Nanobody variants against a TusA family sulfurtransferase

The target is a sulfurtransferase TusA family protein from Alphaproteobacteria.

Target sequence: MDIATTIDARGLLCPLPVLRLRKVLAALPAGAVVELLATDGASWIDVPHFCTQGGHVLISAEDRPGLRYLVRKG

Starting nanobody (VHH), numbered sequentially rather than by an antibody scheme: EVQLVESGGGLVQPGGSLRLSCAASGFTFSDNWMSWVRQAPGKGLEWIGRINPDGDTDYNPSLKSLVTISRDNSKNTLYLQMNSLRAEDTATYYCATLLTRGGRVGPLYWGQGTTVTVSS

A model of the two together, with the target as the first chain:
């Protein structure tokens, strides 16, 4: 799987990780895959919620060793 | 059918304490992260915290001195203990879960909420 870019949002608090994800996805074509790294536990709710509202696909969500999301722009 | 049912809300005086419960059914409770979220009247959603299957917690830094999340896997129940309550803690409180069954990322589920009013 080709990851178009990786967003390092570790250390950032809500809403910053999702705001960065939104900005990066806006600049990419449909089908592009973005990796988001986070430490704020709010992202476990915020990222899936954002994907549903924005029509993106949450491919994976991992909590170990740290929070890692793969999102495909819809 | 996934169901999350919050209870324990009500009227409480400033400085008081309250414990909310979330009864879960329709999924393997012990395998999933559980979260608490709240929404004050006219405001957006505010994440309170989450608890993993092993009992490790992660809290909103602005609330972590006021709240404790716990779970009882034998009763399929999630708890939120709130202390030193203030008028700004008046909100509807929801439990939520992202199902990650068998490596698949499932939908995000919410309860209907329980209302806490902090007023003298």
């Amino acid at each position: 799987m080709d990851i178009a870019t990786t967003i390092d949002a570790r250390g950032l608090l809500c809403p910053l990780p999702v705001l960065r994800l939104r900005k990066v996805l806006a600049a990419l074509p449909a089908g592009a895959v973005v990796e988001l790294l986070a430490t704020d536990g709010a992202s476990w709710i915020d990222v899936p919620h954002f994907c549903t509202q924005g029509g993106h696909v949450l491919i994976s969500a991992e909590d170990r060793p740290g929070l890692r999301y793969l999102v495909r722009k819809g | 059918e996934v169901q999350l049912v919050e209870s324990g809300g009500g009227l409480v005086q400033p400085g008081g304490s309250l414990r909310l419960s979330c009864a879960a059914s329709g999924f393997t409770f012990s395998d999933n992260w559980m979260s608490w979220v709240r929404q004050a009247p006219g405001k957006g959603l505010e994440w309170i915290g989450r608890i993993n299957p092993d009992g490790d917690t992660d809290y909103n830094p602005s609330l972590k001195s006021l709240v404790t999340i716990s779970r009882d896997n034998s009763k399929n129940t999630l708890y939120l203990q709130m202390n030193s309550l203030r008028a700004e803690d008046t909100a509807t409180y929801y439990c939520a879960t992202l199902l990650t069954r068998g490596g698949r990322v499932g939908p995000l589920y919410w309860g209907q909420g329980t209302t806490v009013t902090v007023s003298s």

All structures and all changes in binding described here are computed predictions, and none has been checked by experiment.

Trial 1 makes the edit D58N in CDR2, and the variant ranks lower than the starting design. The binder's D58 hydrogen bonds to the backbone of target G41, whereas the asparagine version cannot be placed reliably on the target. The two side chains are nearly the same size, so a likely explanation is that a charged carboxylate accepts this hydrogen bond better than a neutral amide does. D58 stays.

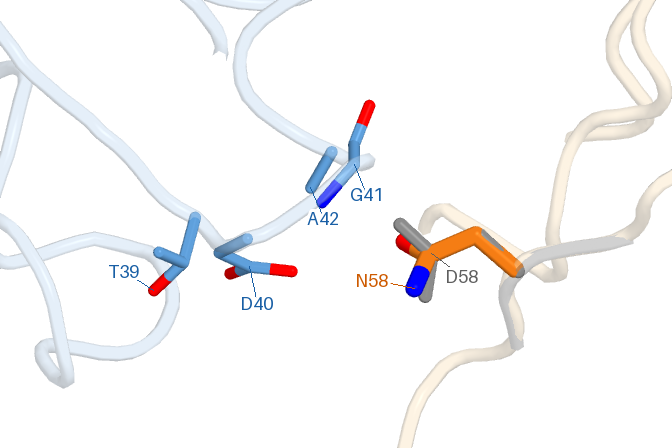
D58N laid onto the earlier design's pose near target D40, G41 and A42, with the old side chain in gray, the new one in orange and target residues in blue. Here and below, any dashes link polar atoms that lie close in one sampled model; the text goes by what most predictions agree on, which may be fewer bonds.

Trial 2 is V105A in CDR3, and predicted affinity is much higher. Valine rests against target L58 and S60. Alanine keeps those contacts and adds a backbone-to-backbone hydrogen bond with target I59, probably because the smaller side chain lets the loop come close enough to pair with the target strand.

Other binder residues adjust too. G103 gains a backbone hydrogen bond with target A61, T100 settles against target W44, and L108 moves from target I45 to H49. The benefit may come from this whole rearrangement. V105A is carried forward into the best design so far.

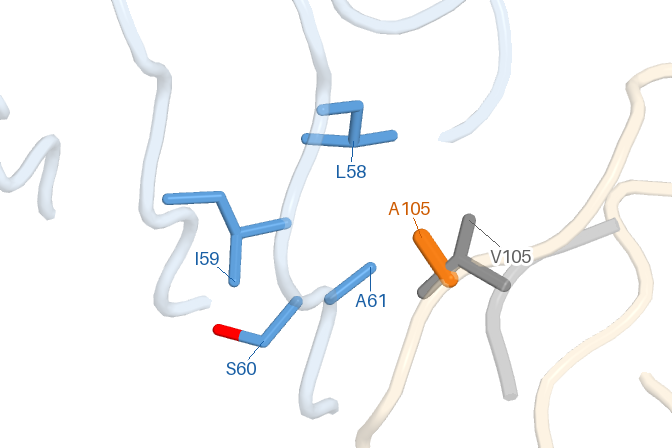
V105A beside target L58, I59, S60 and A61.

Trial 3, L98W in CDR3, ranks much lower than the best design so far. The binder's L98 sits against target W44, P48 and L58, a nonpolar patch spanning a helix and a strand. With tryptophan there is no dependable model of the complex. Its double ring may be too large for the space that leucine fills.

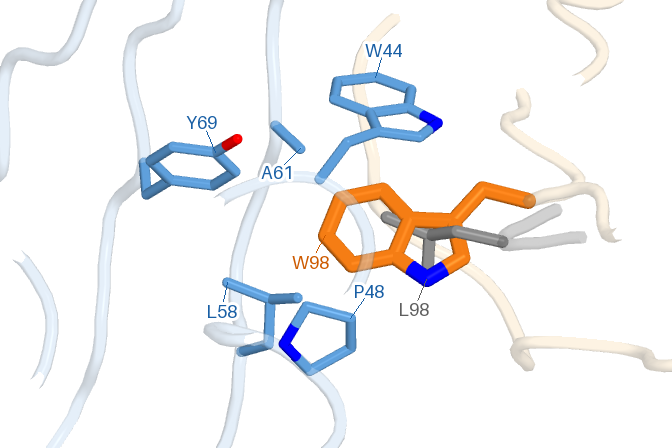
L98W among target W44, P48, L58, A61 and Y69.

In trial 4, A96G at the base of CDR3 gives a much lower predicted affinity. Alanine only grazes target I45, and glycine makes no consistent contact. So small a loss does not explain so large a drop. Glycine may loosen the base of the loop, since it allows the backbone much more freedom.

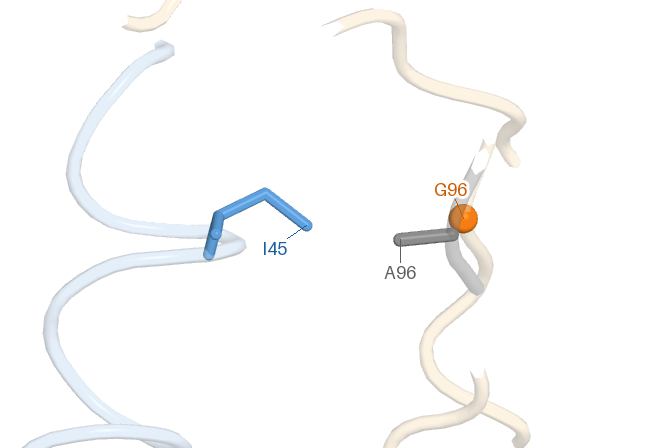
A96G next to target I45.

Trial 5 tries L98R, which ranks far lower. Leucine's fit against target W44, P48 and L58 gives way to an uncertain binding arrangement. Arginine is longer and positively charged, and pulling that charge out of water onto a nonpolar surface is likely to be costly.

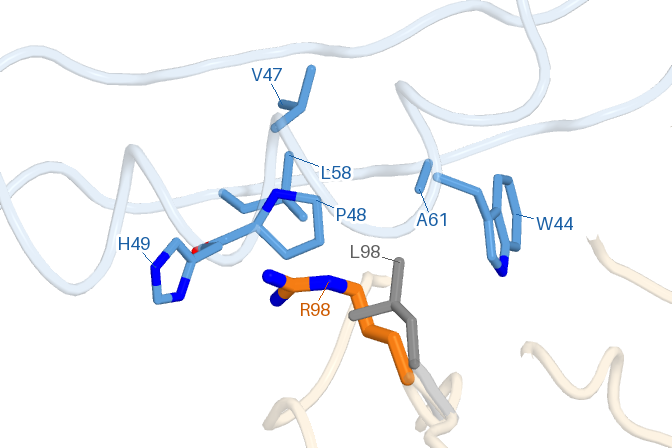
L98R laid onto the earlier design's pose, with target W44, P48, H49 and L58.

With L98F in trial 6, predicted affinity is again much lower. Phenylalanine preserves the hydrophobic character that should suit target W44, P48 and L58, yet the variant finds no convincing position on the target. Hydrophobicity alone seems insufficient, and a flat, rigid ring may be the wrong shape here.

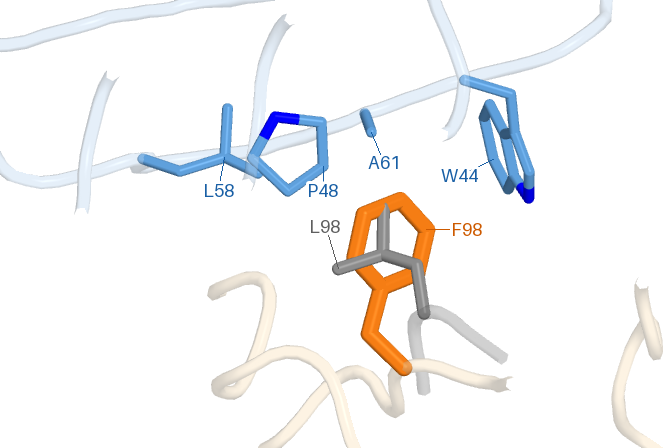
L98F with target W44, P48, L58 and A61.

Trial 7 makes R104G in CDR3 and ranks lower. Arginine lightly brushes target I59 and S60, and glycine retains only the faint contact with I59. Next door, the binder's G103 loses its backbone hydrogen bond to target A61. The edit puts three glycines in a row, which may leave the loop too flexible to stay aligned with the target strand.

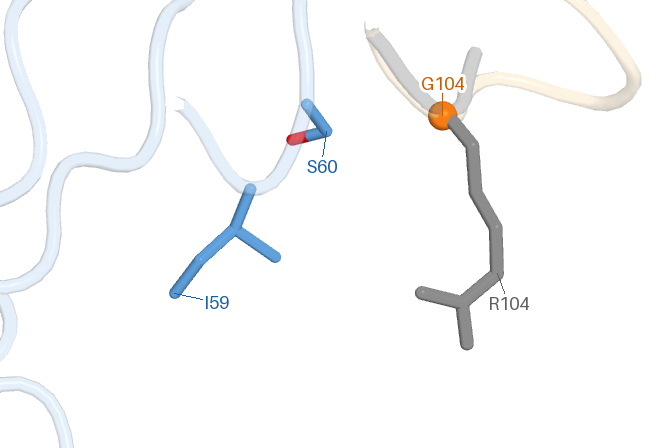
R104G near target I59 and S60.

Trial 8 is T100L in CDR3, and its predicted affinity is far lower. Both threonine and leucine lie against target W44, so the contacts offer no clear explanation. Extra bulk or the loss of threonine's beta branching could disturb the loop, but that is conjecture.

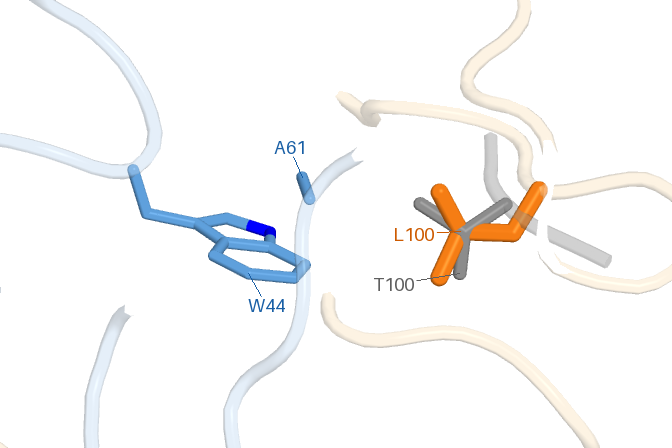
T100L alongside target W44 and A61.

L98D, in trial 9, ranks much lower. Where leucine covers target W44, P48 and L58, aspartate yields no trustworthy complex. It branches at the same point as leucine but is negatively charged and strongly hydrated, so it probably gives up hydrophobic contact while also paying to shed water.

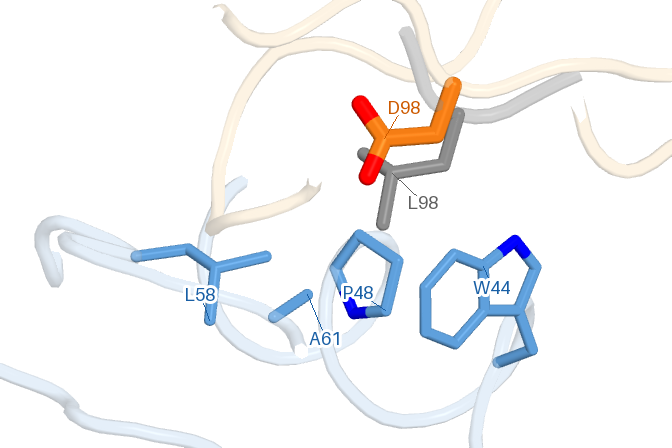
L98D laid onto the earlier design's pose, near target W44, P48, L58 and A61.

Trial 10 introduces N52F in CDR2, and predicted affinity is lower. Asparagine has no persistent target contact, while phenylalanine reaches target R64. However, the binder's D58 loses its hydrogen bond to the backbone of target G41. The ring may shift CDR2, gaining a contact at the expense of a more useful one.

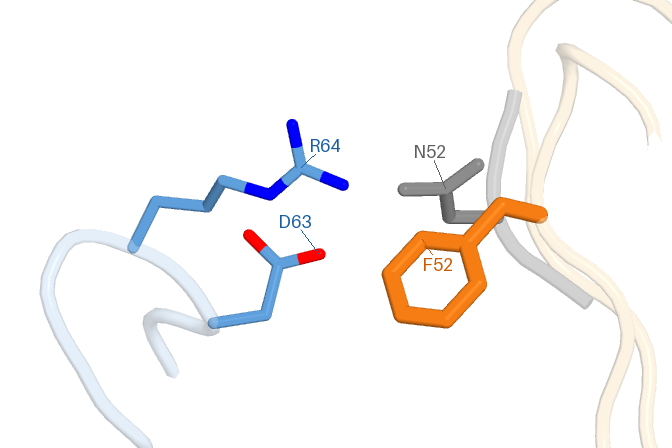
N52F near target D63 and R64.

In trial 11, the CDR2 edit R50W ranks far lower. The binder's R50 lies against target G41 and L67, and the tryptophan variant has no well-defined placement. A broad ring probably cannot follow the path of arginine's slender, flexible chain. The edit also removes a positive charge near target D63.

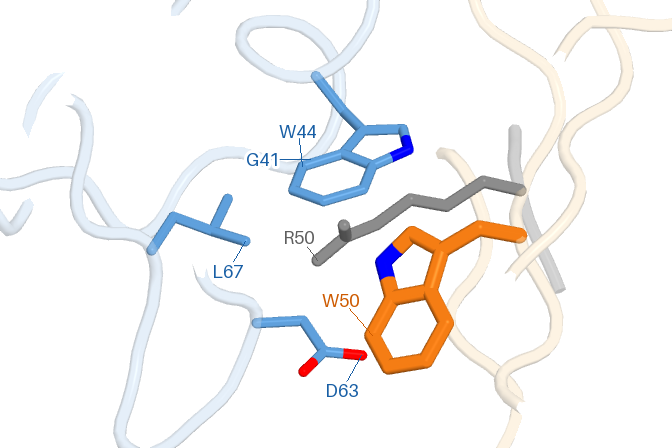
R50W with target G41, W44, D63 and L67.

Trial 12, N52Y, has a much lower predicted affinity. The original asparagine makes no lasting contact, and with tyrosine the complex is too uncertain to assign any. Together with N52F, this suggests that aromatic bulk is poorly tolerated here, though it is unclear why tyrosine costs more.

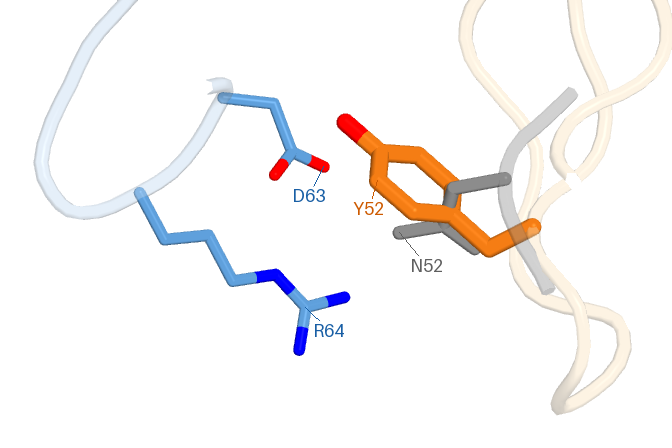
N52Y beside target D63 and R64.

Trial 13 makes T100Q, and the variant ranks much lower. Glutamine trades threonine's contact with target W44 for a hydrogen bond to the backbone of target A61, while the binder's G103 loses its own bond to that residue. The new side chain may be displacing the loop. Since a nonpolar and a polar replacement both fare badly, threonine's compact shape looks like the important feature.

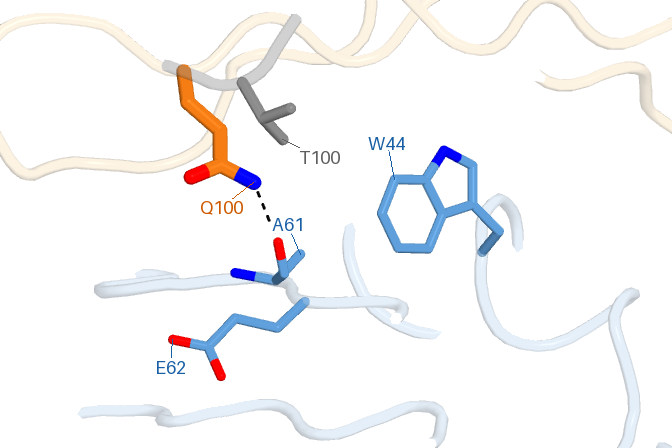
T100Q with target W44, A61 and E62.

For R50G in trial 14, predicted affinity is far lower. Glycine removes the side chain that meets target G41 and L67, and no reliable bound arrangement emerges. Crowding cannot explain this result. With R50W in mind, the more general inference is that the site needs arginine's reach, its charge or both.

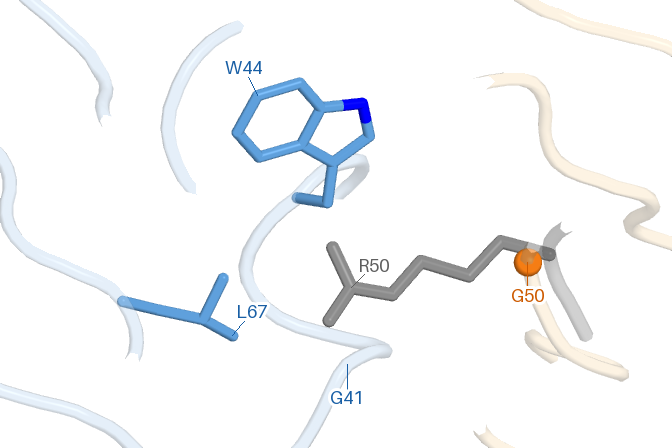
R50G near target G41, W44 and L67.

Trial 15 is L98I, which ranks much lower. Isoleucine matches leucine in size and is similarly nonpolar, but the fit against target W44, P48 and L58 can no longer be modelled with confidence. Its branch lies one carbon closer to the backbone. Along with the other edits at this position, that points to a strict shape requirement.

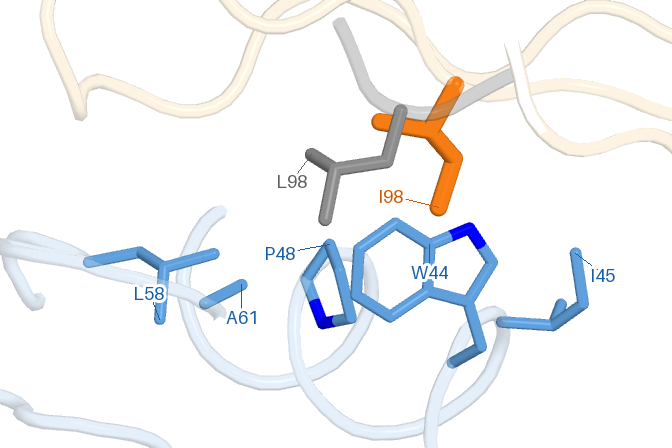
L98I among target W44, I45, P48 and L58.

In trial 16, D54E in CDR2 gives a higher predicted affinity. Binder D54 forms a salt bridge with target R64 in the starting design, but makes only marginal contact in the best design so far. Glutamate carries the same charge on a longer side chain and does form the bridge. Its reach may let the acid sit more comfortably, though this does not show that the position needs a charge. D54E is carried forward with V105A.

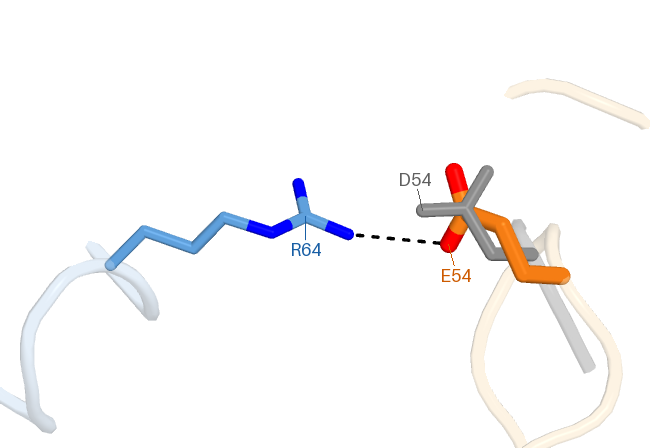
D54E and target R64.

Trial 17 makes W33Y in CDR1 and ranks higher. Like tryptophan, tyrosine presses against target W44 and D63 and hydrogen bonds to D63. The unchanged contacts do not account for the gain. Both residues offer an aromatic face and a hydrogen bond donor, and tyrosine may present them with better geometry. W33Y joins the best design so far.

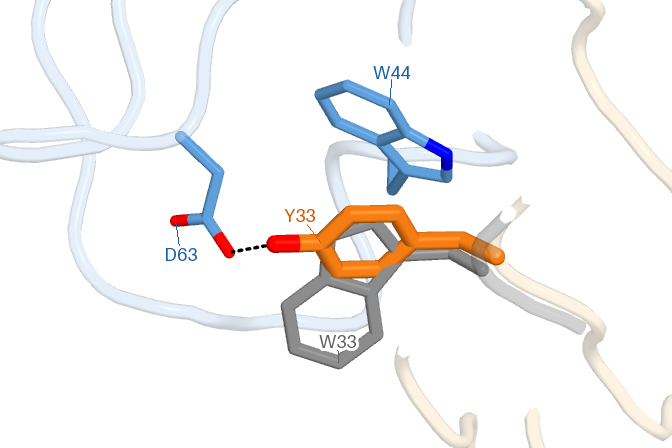
W33Y with target W44 and D63.

Trial 18, R101Y in CDR3, leaves predicted affinity about the same. Neither residue holds a contact with the target, which probably explains why exchanging a positive charge for an aromatic ring matters so little. The binder keeps R101.

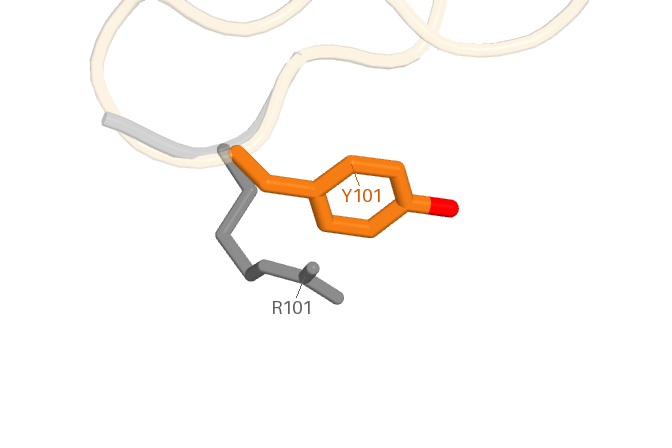
R101Y, with no target residue close enough to be drawn.

Trial 19 is E54S, and it ranks about level with the best design so far. Serine gives up the salt bridge to target R64 and makes no regular contact in its place, so the bridge appears dispensable, at least with Y33 present. The earlier gain from D54E may owe something to removing a poorly placed aspartate. E54 is retained.

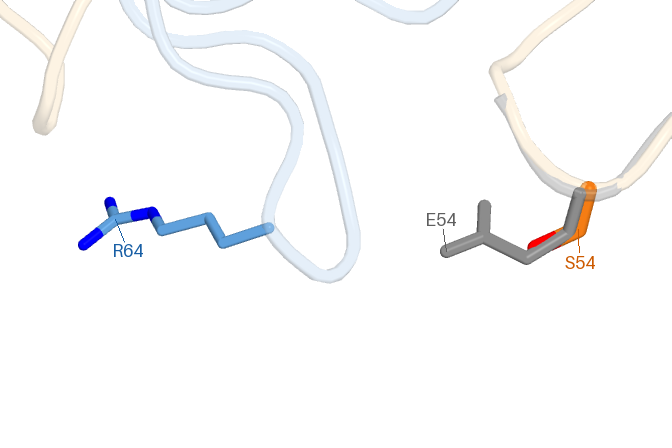
E54S near target R64.

The best design overall is W33Y+D54E+V105A. It ranks much higher than the start, and its interface is predicted with confidence.

Final sequence: EVQLVESGGGLVQPGGSLRLSCAASGFTFSDNYMSWVRQAPGKGLEWIGRINPEGDTDYNPSLKSLVTISRDNSKNTLYLQMNSLRAEDTATYYCATLLTRGGRAGPLYWGQGTTVTVSS

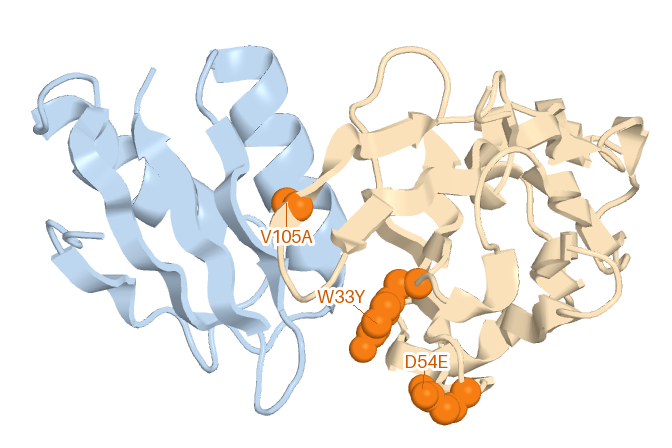
The whole final complex, with the target in pale blue, the binder in pale orange and the side chains that differ from the start as orange spheres.

Against this target, the predictions favor a CDR3 that fits the nonpolar patch closely and pairs with the neighboring strand. That means leucine at binder position 98 against target W44, P48 and L58, and a compact threonine at 100 against W44. A small alanine at 105 appears to let the backbones of binder A105 and G103 bond to target I59 and A61.

In the other loops, they favor an aromatic hydrogen bond donor at binder position 33, with tyrosine ahead of tryptophan. Arginine is preferred at 50, where it forms a salt bridge with target D63 in the final model, and aspartate at 58, facing the backbone of target G41. Binder position 54 takes glutamate or serine about equally, as 101 takes arginine or tyrosine. The target's helical surface is also covered by binder S35 and W110 on I45, W47 on G41 and A42, L45 on H49, and L108 on P48 and H49, although no trial tests these positions.

The changes to avoid in the binder, according to these predictions, are rings, charges or altered branching at 98, longer side chains at 100, aromatics at 52, asparagine at 58, and tryptophan or glycine at 50. Glycine is also disfavored at 96 and 104, where residues that hardly meet the target may still help hold CDR3 in shape.